# Variants of a minibinder against an Actinomycetota O-methyltransferase

Target O-methyltransferase (possibly a single domain): MNGIIRPEVERYAEEHTTPPPPHLRDLAEQTRESLSSPWMMTGAVEGRFLELLVFASTARSVLEIGTFSGYSSLSMAAGLPAGGHIVSCEIDPEVAEVARGHIAASPYADRIEIRVGPALDTVADLPGPFDLVFIDADKVAYRDYLEAVLPKLSERGLIAIDNTLWSGRVVDEAEPDERTRALVELNDALRVDPRLVCVQLTVRDGITLVRRAPGGV

Starting binder: QDYSGVDIDNVTLDELIDMFEAYLAERGKTLDDYTTEASLTKAIDAFLKKMMRDYLRVHEDTDVVYYFFYFASNDLQYTLQKAAGLLR

Predicted structure:
């Protein structure tokens, strides 16, 4: 049961990544003790990647689709410029309340707002533009999320889509389940969409980065 | 059963399935006892949580361990739910 890369290579990368700060370490411990599936978390390598993506892009307005524990929200918050903020969508109010607790215990409580409800409704209500959008929620809906956020993406904005390699199932020739099929179809569509430039990275379970194509929409 | 000796770098899906079936048998159950997607999901999660706790008693608590269990969960859930006819 290997991830996308050999486990010893993954360990090496983790060991050479700046360790998470105390509030993320505490969040990770509490999440692992309280959730039925404690492995459903972003992790330190991907967390630092998201932080540095926000930092390098100087993203002032960040949208997250899928809050979960708040780990990725807090990772991205550490990269925000002065006055930057994150709106994070979570459909489950109990999950949102747990995440709010973690955010409140962090240095970034005033930088992150959780909106409870279906993400498509929340995105429709938000004016944008967004400088960075992170999509990490219902895999079947990823294409719908992309279409909803794209018109609200700022001129230099980026979209990051999590789990796009889906444990490597995207290359399996067997009959895919609903989520695998949705991700394969998304990956195929992104590759040929003339509105977009994308790259798929072999980080954790796959991250696809997307921008508007030059001279496009 | 004590899973502290599992070689997470090399264990196969078939071996994990065998371990899960043994986990159920120790509790007087078989895969046939699970007739809903939710009930089988819960059983697989309980198995993996026990394996992870046993493993982390003697190994360092690193993200790679949680990545292993993330991928193991995805593969076990898909494979066993499909075999049980509980996927859509």
């Amino acid at each position: 049961m290997n991830g996308i890369i050999r486990p010893e290579v993954e360990r090496y990368a983790e060991e050479h990544t700046t360790p998470p700060p105390p509030h993320l370490r505490d969040l990770a411990e509490q999440t692992r003790e309280s959730l039925s599936s404690p492995w459903m978390m972003t992790g330190a390598v991907e967390g630092r990647f998201l932080e540095l993506l926000v930092f390098a892009s100087t993203a002032r307005s960040v949208l997250e689709i899928g809050t979960f524990s708040g780990y990725s929200s807090l990772s991205m918050a550490a990269g925000l410029p002065a006055g930057g903020h994150i709106v994070s969508c979570e459909i489950d109010p109990e999950v949102a309340e747990v995440a709010r607790g973690h955010i409140a215990a962090s240095p970034y409580a005033d930088r992150i707002e959780i909106r409870v409800g279906p993400a498509l409704d929340t995105v429709a209500d938000l004016p944008g533009p967004f400088d960075l959008v992170f999509i990490d929620a219902d895999k079947v809906a990823y294409r719908d999320y992309l279409e909803a956020v794209l018109p609200k993406l700022s001129e230099r904005g980026l979209i990051a889509i999590d789990n796009t390699l889906w444990s490597g199932r995207v290359v399996d020739e067997a009959e895919p389940d609903e989520r695998t099929r949705a991700l394969v179809e998304l990956n195929d569509a992104l590759r040929v969409d003339p509105r977009l430039v994308c790259v798929q990275l072999t980080v954790r379970d796959g991250i696809t980065l997307v921008r508007r194509a030059p001279g496009g929409v | 059963q004590d899973y502290s000796g599992v070689d997470i770098d090399n264990v196969t899906l078939d071996e994990l399935i065998d371990m899960f079936e043994a986990y159920l048998a120790e509790r007087g159950k078989t895969l046939d006892d699970y007739t809903t997607e939710a009930s089988l999901t819960k059983a697989i999660d309980a198995f993996l949580k026990k394996m992870m706790r046993d493993y982390l008693r003697v190994h360092e608590d690193t993200d790679v361990v949680y990545y292993f269990f993330y991928f193991a969960s995805n593969d076990l859930q898909y494979t066993l739910q499909k075999a049980a006819g509980l996927l859509r």

All structures and effects on binding described here were computed, so they are informed guesses rather than measurements.

1. The mutation Y67N replaced a tyrosine in binder helix 3 that rested against target E10 and R204. In the mutant, predicted binding was greatly enhanced, and it became the working design. N67 still touched both residues and now hydrogen-bonded to each, while binder D63 gained a bond to the target V45 backbone. A compact amide probably suited this charged site better than a bulky ring.

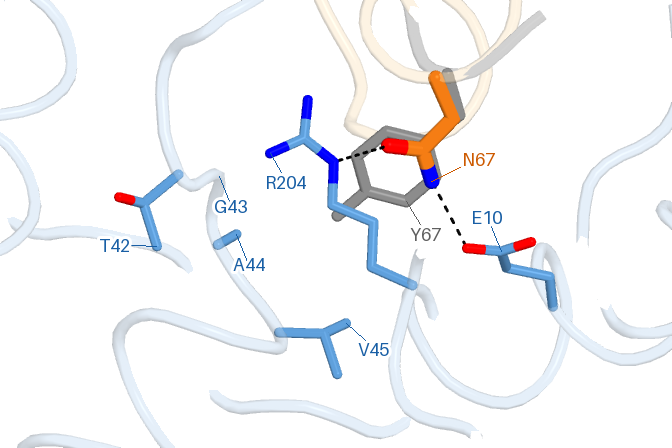
Y67N with target E10, G43, V45 and R204, showing the old side chain in gray, the new in orange and target residues in blue. Dashes in these pictures mark polar contacts in a single prediction; the description keeps to bonds found in a majority of the models.

2. Y78H changed a helix 3 ring that lay against target R169 and D177. Predicted binding moved in neither direction, and Y78 was kept. The histidine stayed against R169 and hydrogen-bonded to D177, perhaps trading some packing for a polar contact of similar worth.

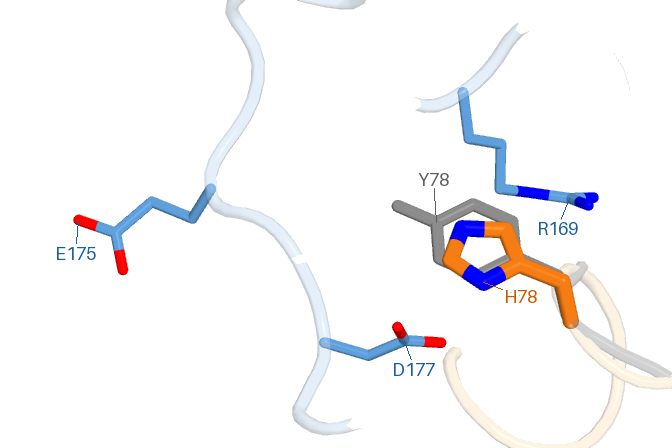
Y78H beside target R169, E175 and D177.

3. D61P, in the loop before helix 3, removed an aspartate that formed a salt bridge with target R32. What it produced was tighter predicted binding, and it joined the working design. Proline still touched R32, while binder M52 gained contact with R32 and binder Y66 with target W39. A stiffer loop may have more than repaid the lost charge pair.

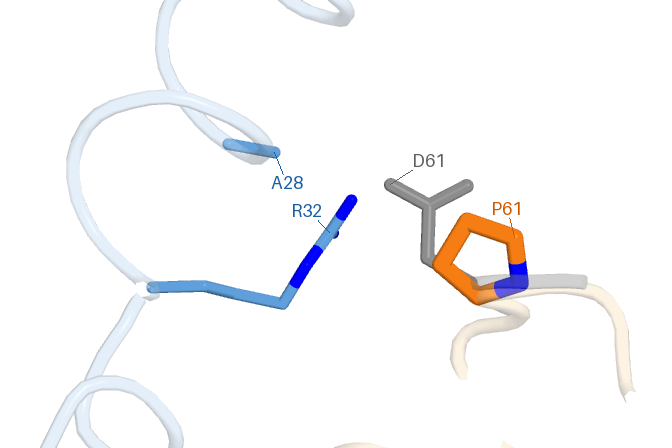
D61P with target A28 and R32.

4. L16F enlarged a helix 1 leucine that had no steady target contact in the working design. Modelled binding was essentially unaffected, so L16 stayed. F16 reached target M1, as did binder V11 and D75. Chain ends are often mobile, which may explain why these extra contacts brought no clear benefit.

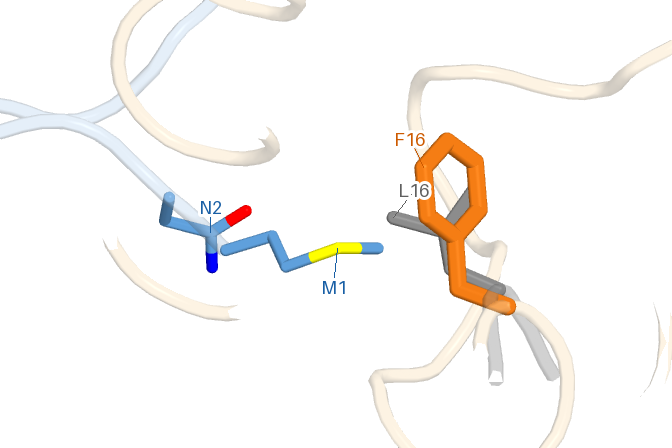
L16F near target M1 and N2.

5. V64W altered a helix 3 valine that sat against target E10 and R11 and bonded to E14 through its backbone. The mutant's predicted binding was diminished, and it was set aside. Tryptophan kept those contacts and added target P7, but binder P61, D63 and Y66 lost contacts with R32, V45 and W39, respectively. The large ring probably shifted this end of the helix.

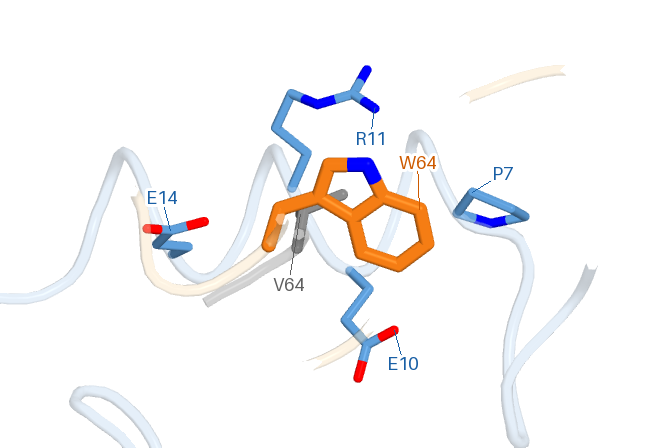
V64W among target P7, E10, R11 and E14.

6. This variant combined P61Y, F71Y and D75E. The loop proline had touched target R32; in helix 3, F71 had met N2, G3, S167 and D205, and D75 had paired with R169. Predicted binding went sharply downward, and none was kept. Y61 touched A28 instead of R32, Y71 exchanged S167 and D205 for a bond to the R204 backbone, and E75 kept the salt bridge and added M1. Losing the proline may have mattered, but no mutation was isolated.

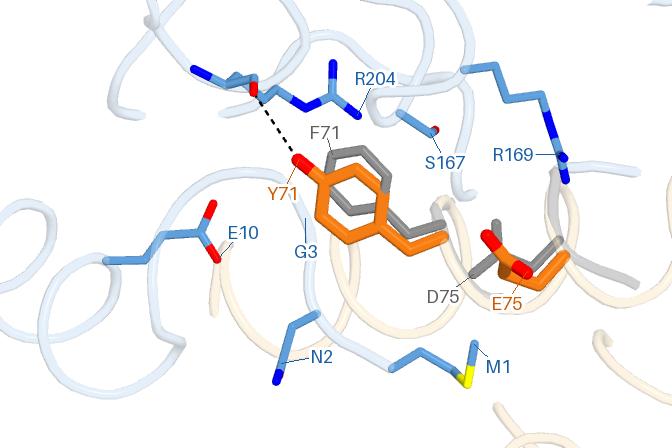
F71Y and D75E with target M1, N2, G3, S167, R169 and R204.

7. Y66F and D75Y in helix 3 came with L87H in the tail. Y66 had hydrogen-bonded to target R32 and the A28 backbone and touched P38, W39 and M41; D75 had paired with R169, and L87 had touched D177. Together they produced far weaker predicted binding and were dropped. F66 retained only packing against R32, Y75 swapped its salt bridge for M1, N2 and S167, and H87 scarcely reached D177. The lost polar bonds were a plausible shared cause.

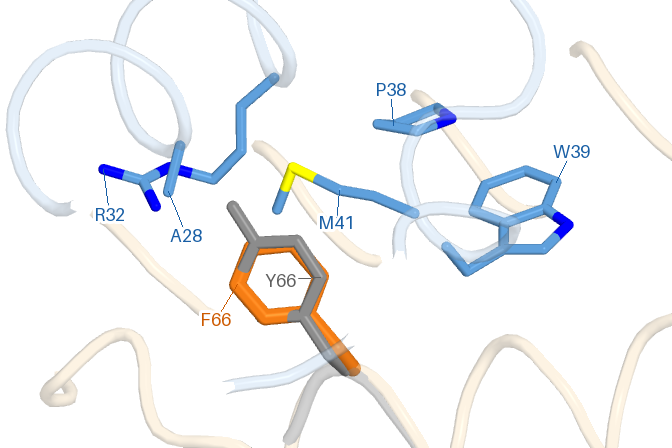
Y66F with target A28, R32, P38, W39 and M41.

8. S73A removed the hydroxyl from a helix 3 serine next to target W39. Computed binding was little affected, and the working design kept serine. Alanine made the same contact, suggesting that the hydroxyl was dispensable.

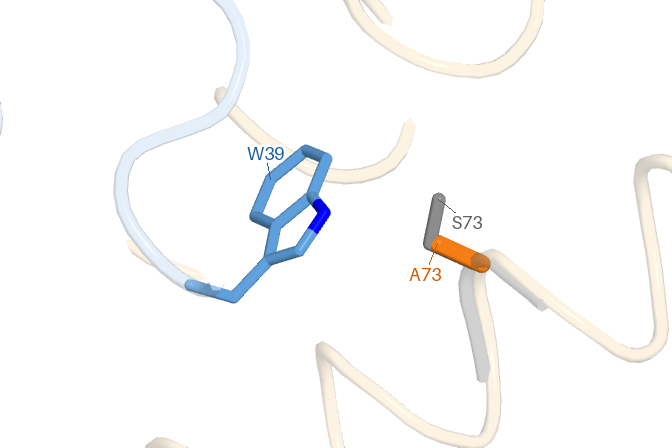
S73A beside target W39.

9. K49I replaced a helix 2 lysine that hydrogen-bonded to the backbone of target E33 and L35 and lay along S36 and W39. In this mutant, predicted binding was greatly diminished, so K49 stayed. Isoleucine kept the S36 and W39 contacts but made neither bond. The lysine's amine, reaching toward backbone carbonyls where a target helix ends, was probably the important feature.

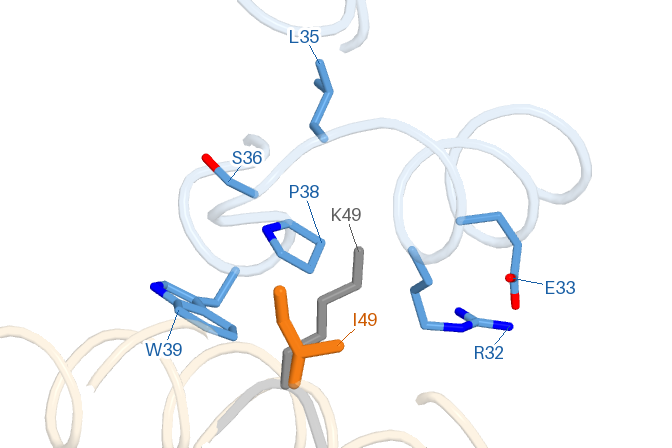
K49I with target E33, L35, S36 and W39.

10. D9W, F69Y and K82N were made together. Loop residue D9 had paired with target R11; in helix 3, F69 had touched W39 and K82 had grazed A174 and E175. The direction of predicted binding was downward, and the variant was discarded. W9 lay against P7 and R11 without a salt bridge, Y69 still met W39, and N82 had no steady partner. Binder P61 also lost R32. The missing charge pair was one possible cause among several.

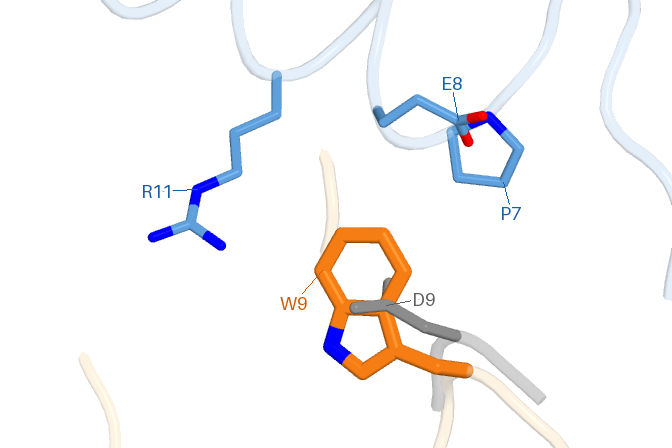
D9W near target P7, E8 and R11.

11. Y66W changed only the helix 3 tyrosine that bonded to target A28 and R32 and nestled against P38, W39 and M41. It produced weaker modelled binding and was not adopted. Tryptophan touched all these residues but made neither hydrogen bond, and binder P61 lost R32. The site appeared to reward tyrosine's hydroxyl more than added ring area.

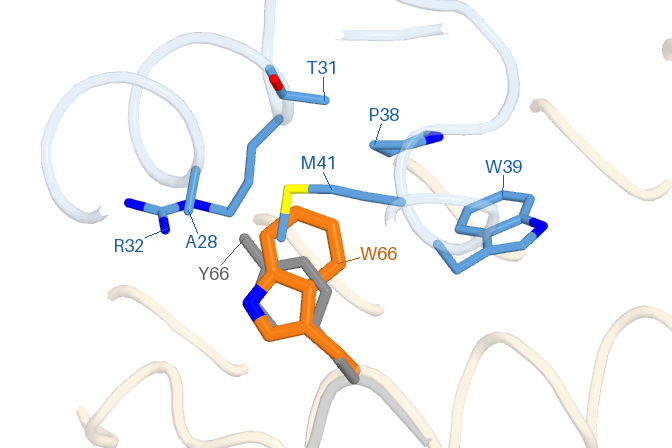
Y66W among target A28, R32, P38, W39 and M41.

12. Here K49Q in helix 2 was examined with F69D and F71Y in helix 3. K49 had bonded to the target E33 and L35 backbone, F69 had touched W39, and F71 had met N2, G3, S167 and D205. Predicted binding was greatly diminished, and the working design stood. The binder could not be placed reliably, so its new contacts were unknown. Losing the lysine and putting a charge beside W39 were both plausible causes.

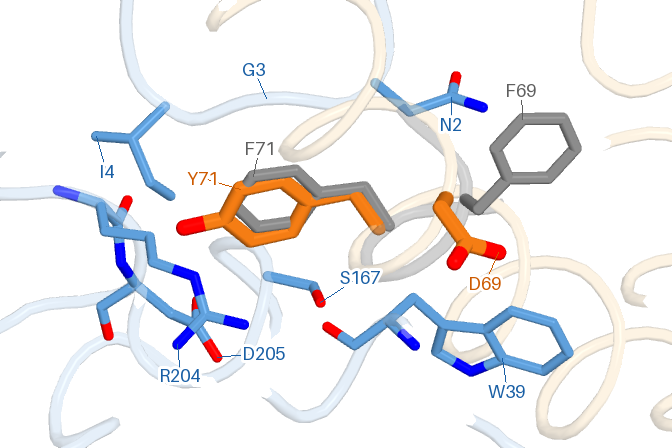
F71Y and F69D laid onto the working design's pose, with target N2, G3, W39, S167 and D205.

13. D45F, P61E and S73A changed helix 2, the following loop and helix 3. D45 and S73 had touched target W39, and P61 had touched R32. The mutant's predicted binding was much diminished, and it was dropped. F45 met S37 and W39, E61 formed a salt bridge with R32, and A73 stayed against W39. These contacts did not explain the decline. Since S73A alone had been neutral, suspicion fell on the bulk of F45 or the loss of proline.

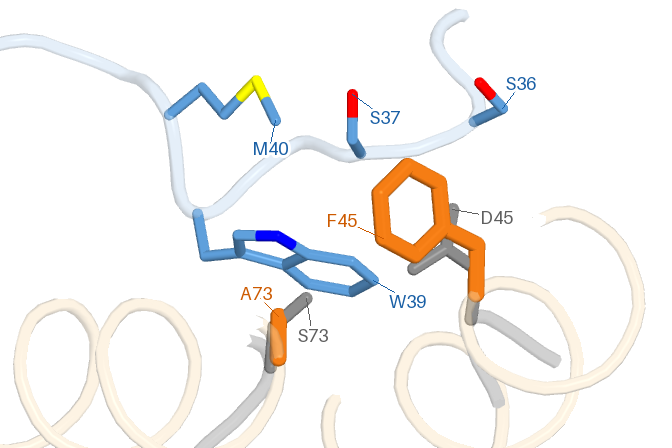
D45F and S73A with target S36, S37, W39 and M40.

14. S73V put a branched side chain in place of the helix 3 serine beside target W39. Predicted binding moved steeply downward, and S73 was retained. Valine still touched W39, but binder M52 lost R32 and binder Y66 lost its bond to A28. Given that alanine was tolerated, valine probably crowded a tight space.

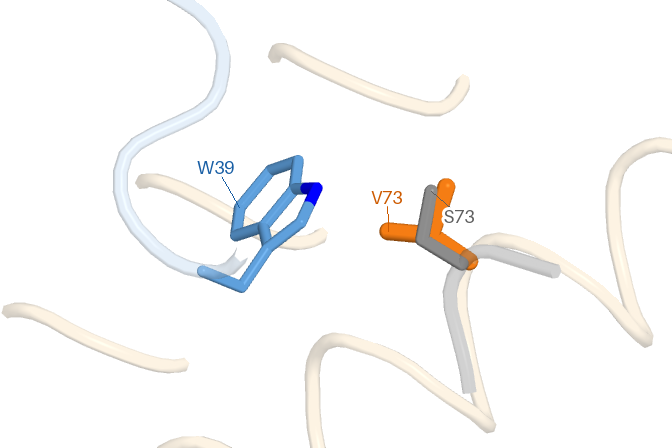
S73V beside target W39.

15. R53L in helix 2 was combined with F71Y and Q81L in helix 3. Neither R53 nor Q81 had a steady target contact, while F71 had met target N2, G3, S167 and D205. What they produced was tighter predicted binding, and all three entered the working design. L53 took over from binder M52 against R32, Y71 exchanged D205 for M1, and L81 still had no steady partner. The backbone of binder R88 also bonded to target R181. Leucine against the arginine's aliphatic stem may have helped, but the credit could not be divided.

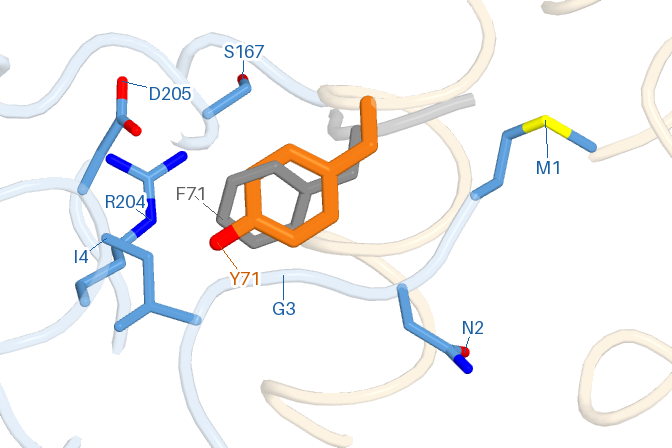
F71Y with target M1, N2, G3, S167 and D205.

16. F69I and K82A in helix 3 were examined with L87Y in the tail. F69 had touched target W39, K82 had brushed E175, and L87 had rested on D177. Expected binding was greatly diminished, and none was kept. I69 still met W39, A82 had no steady contact, and Y87 added a hydrogen bond to D177, but binder K49 lost E33 and S36. Removing the ring at position 69 may have disturbed the fit around W39, though this was not tested alone.

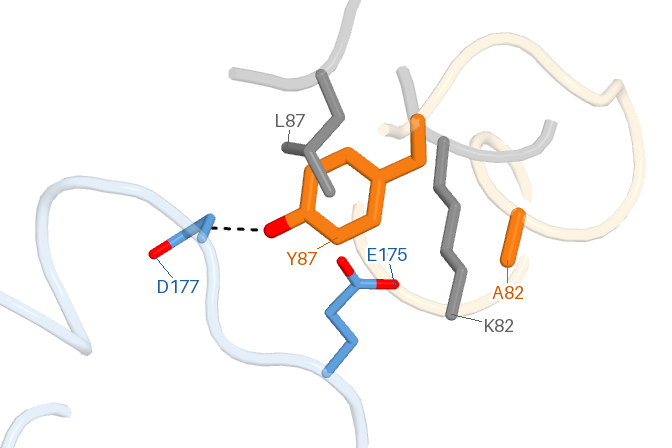
L87Y and K82A with target E175 and D177.

The best design overall was variant 15, which carried R53L, D61P, Y67N, F71Y and Q81L and was predicted to bind far better than the start.

Its sequence: QDYSGVDIDNVTLDELIDMFEAYLAERGKTLDDYTTEASLTKAIDAFLKKMMLDYLRVHEPTDVVYNFFYYASNDLQYTLLKAAGLLR

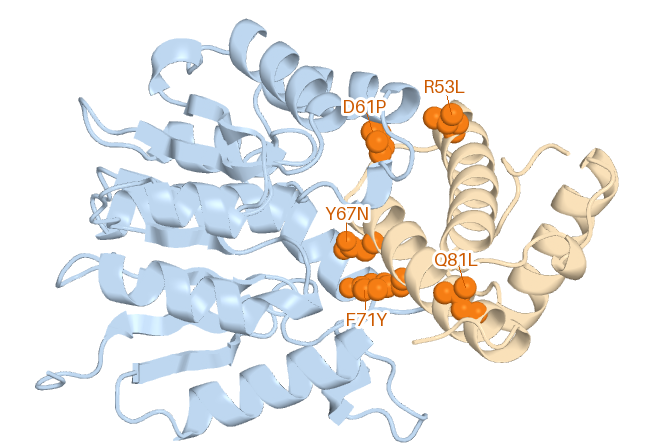
The final complex, with the target pale blue, the binder pale orange and side chains that differ from the start as orange spheres.

The predictions favored a binder that surrounded target W39 and R32 and secured that packing with hydrogen bonds. Single mutations gave the firmest support to four binder residues: a compact amide at 67 for target E10 and R204, lysine at 49 for the E33 and L35 backbone, tyrosine at 66 for R32 and its neighbors, and proline at 61 in the loop. Beside W39, position 73 did best with serine or alanine.

Support for phenylalanine at 69, leucine at 53 and aspartates at 9 and 75, facing target R11 and R169, came only from combined mutations. Tyrosine at 71 appeared in both better and worse variants, leaving its own effect unresolved. Binder D63 and Y70 hydrogen-bonded to the target but were never varied. The predictions disfavored tryptophan at 64 or 66, a branched side chain at 73, and trading the hydrogen bonds at 49 or 66 for hydrophobic contact alone.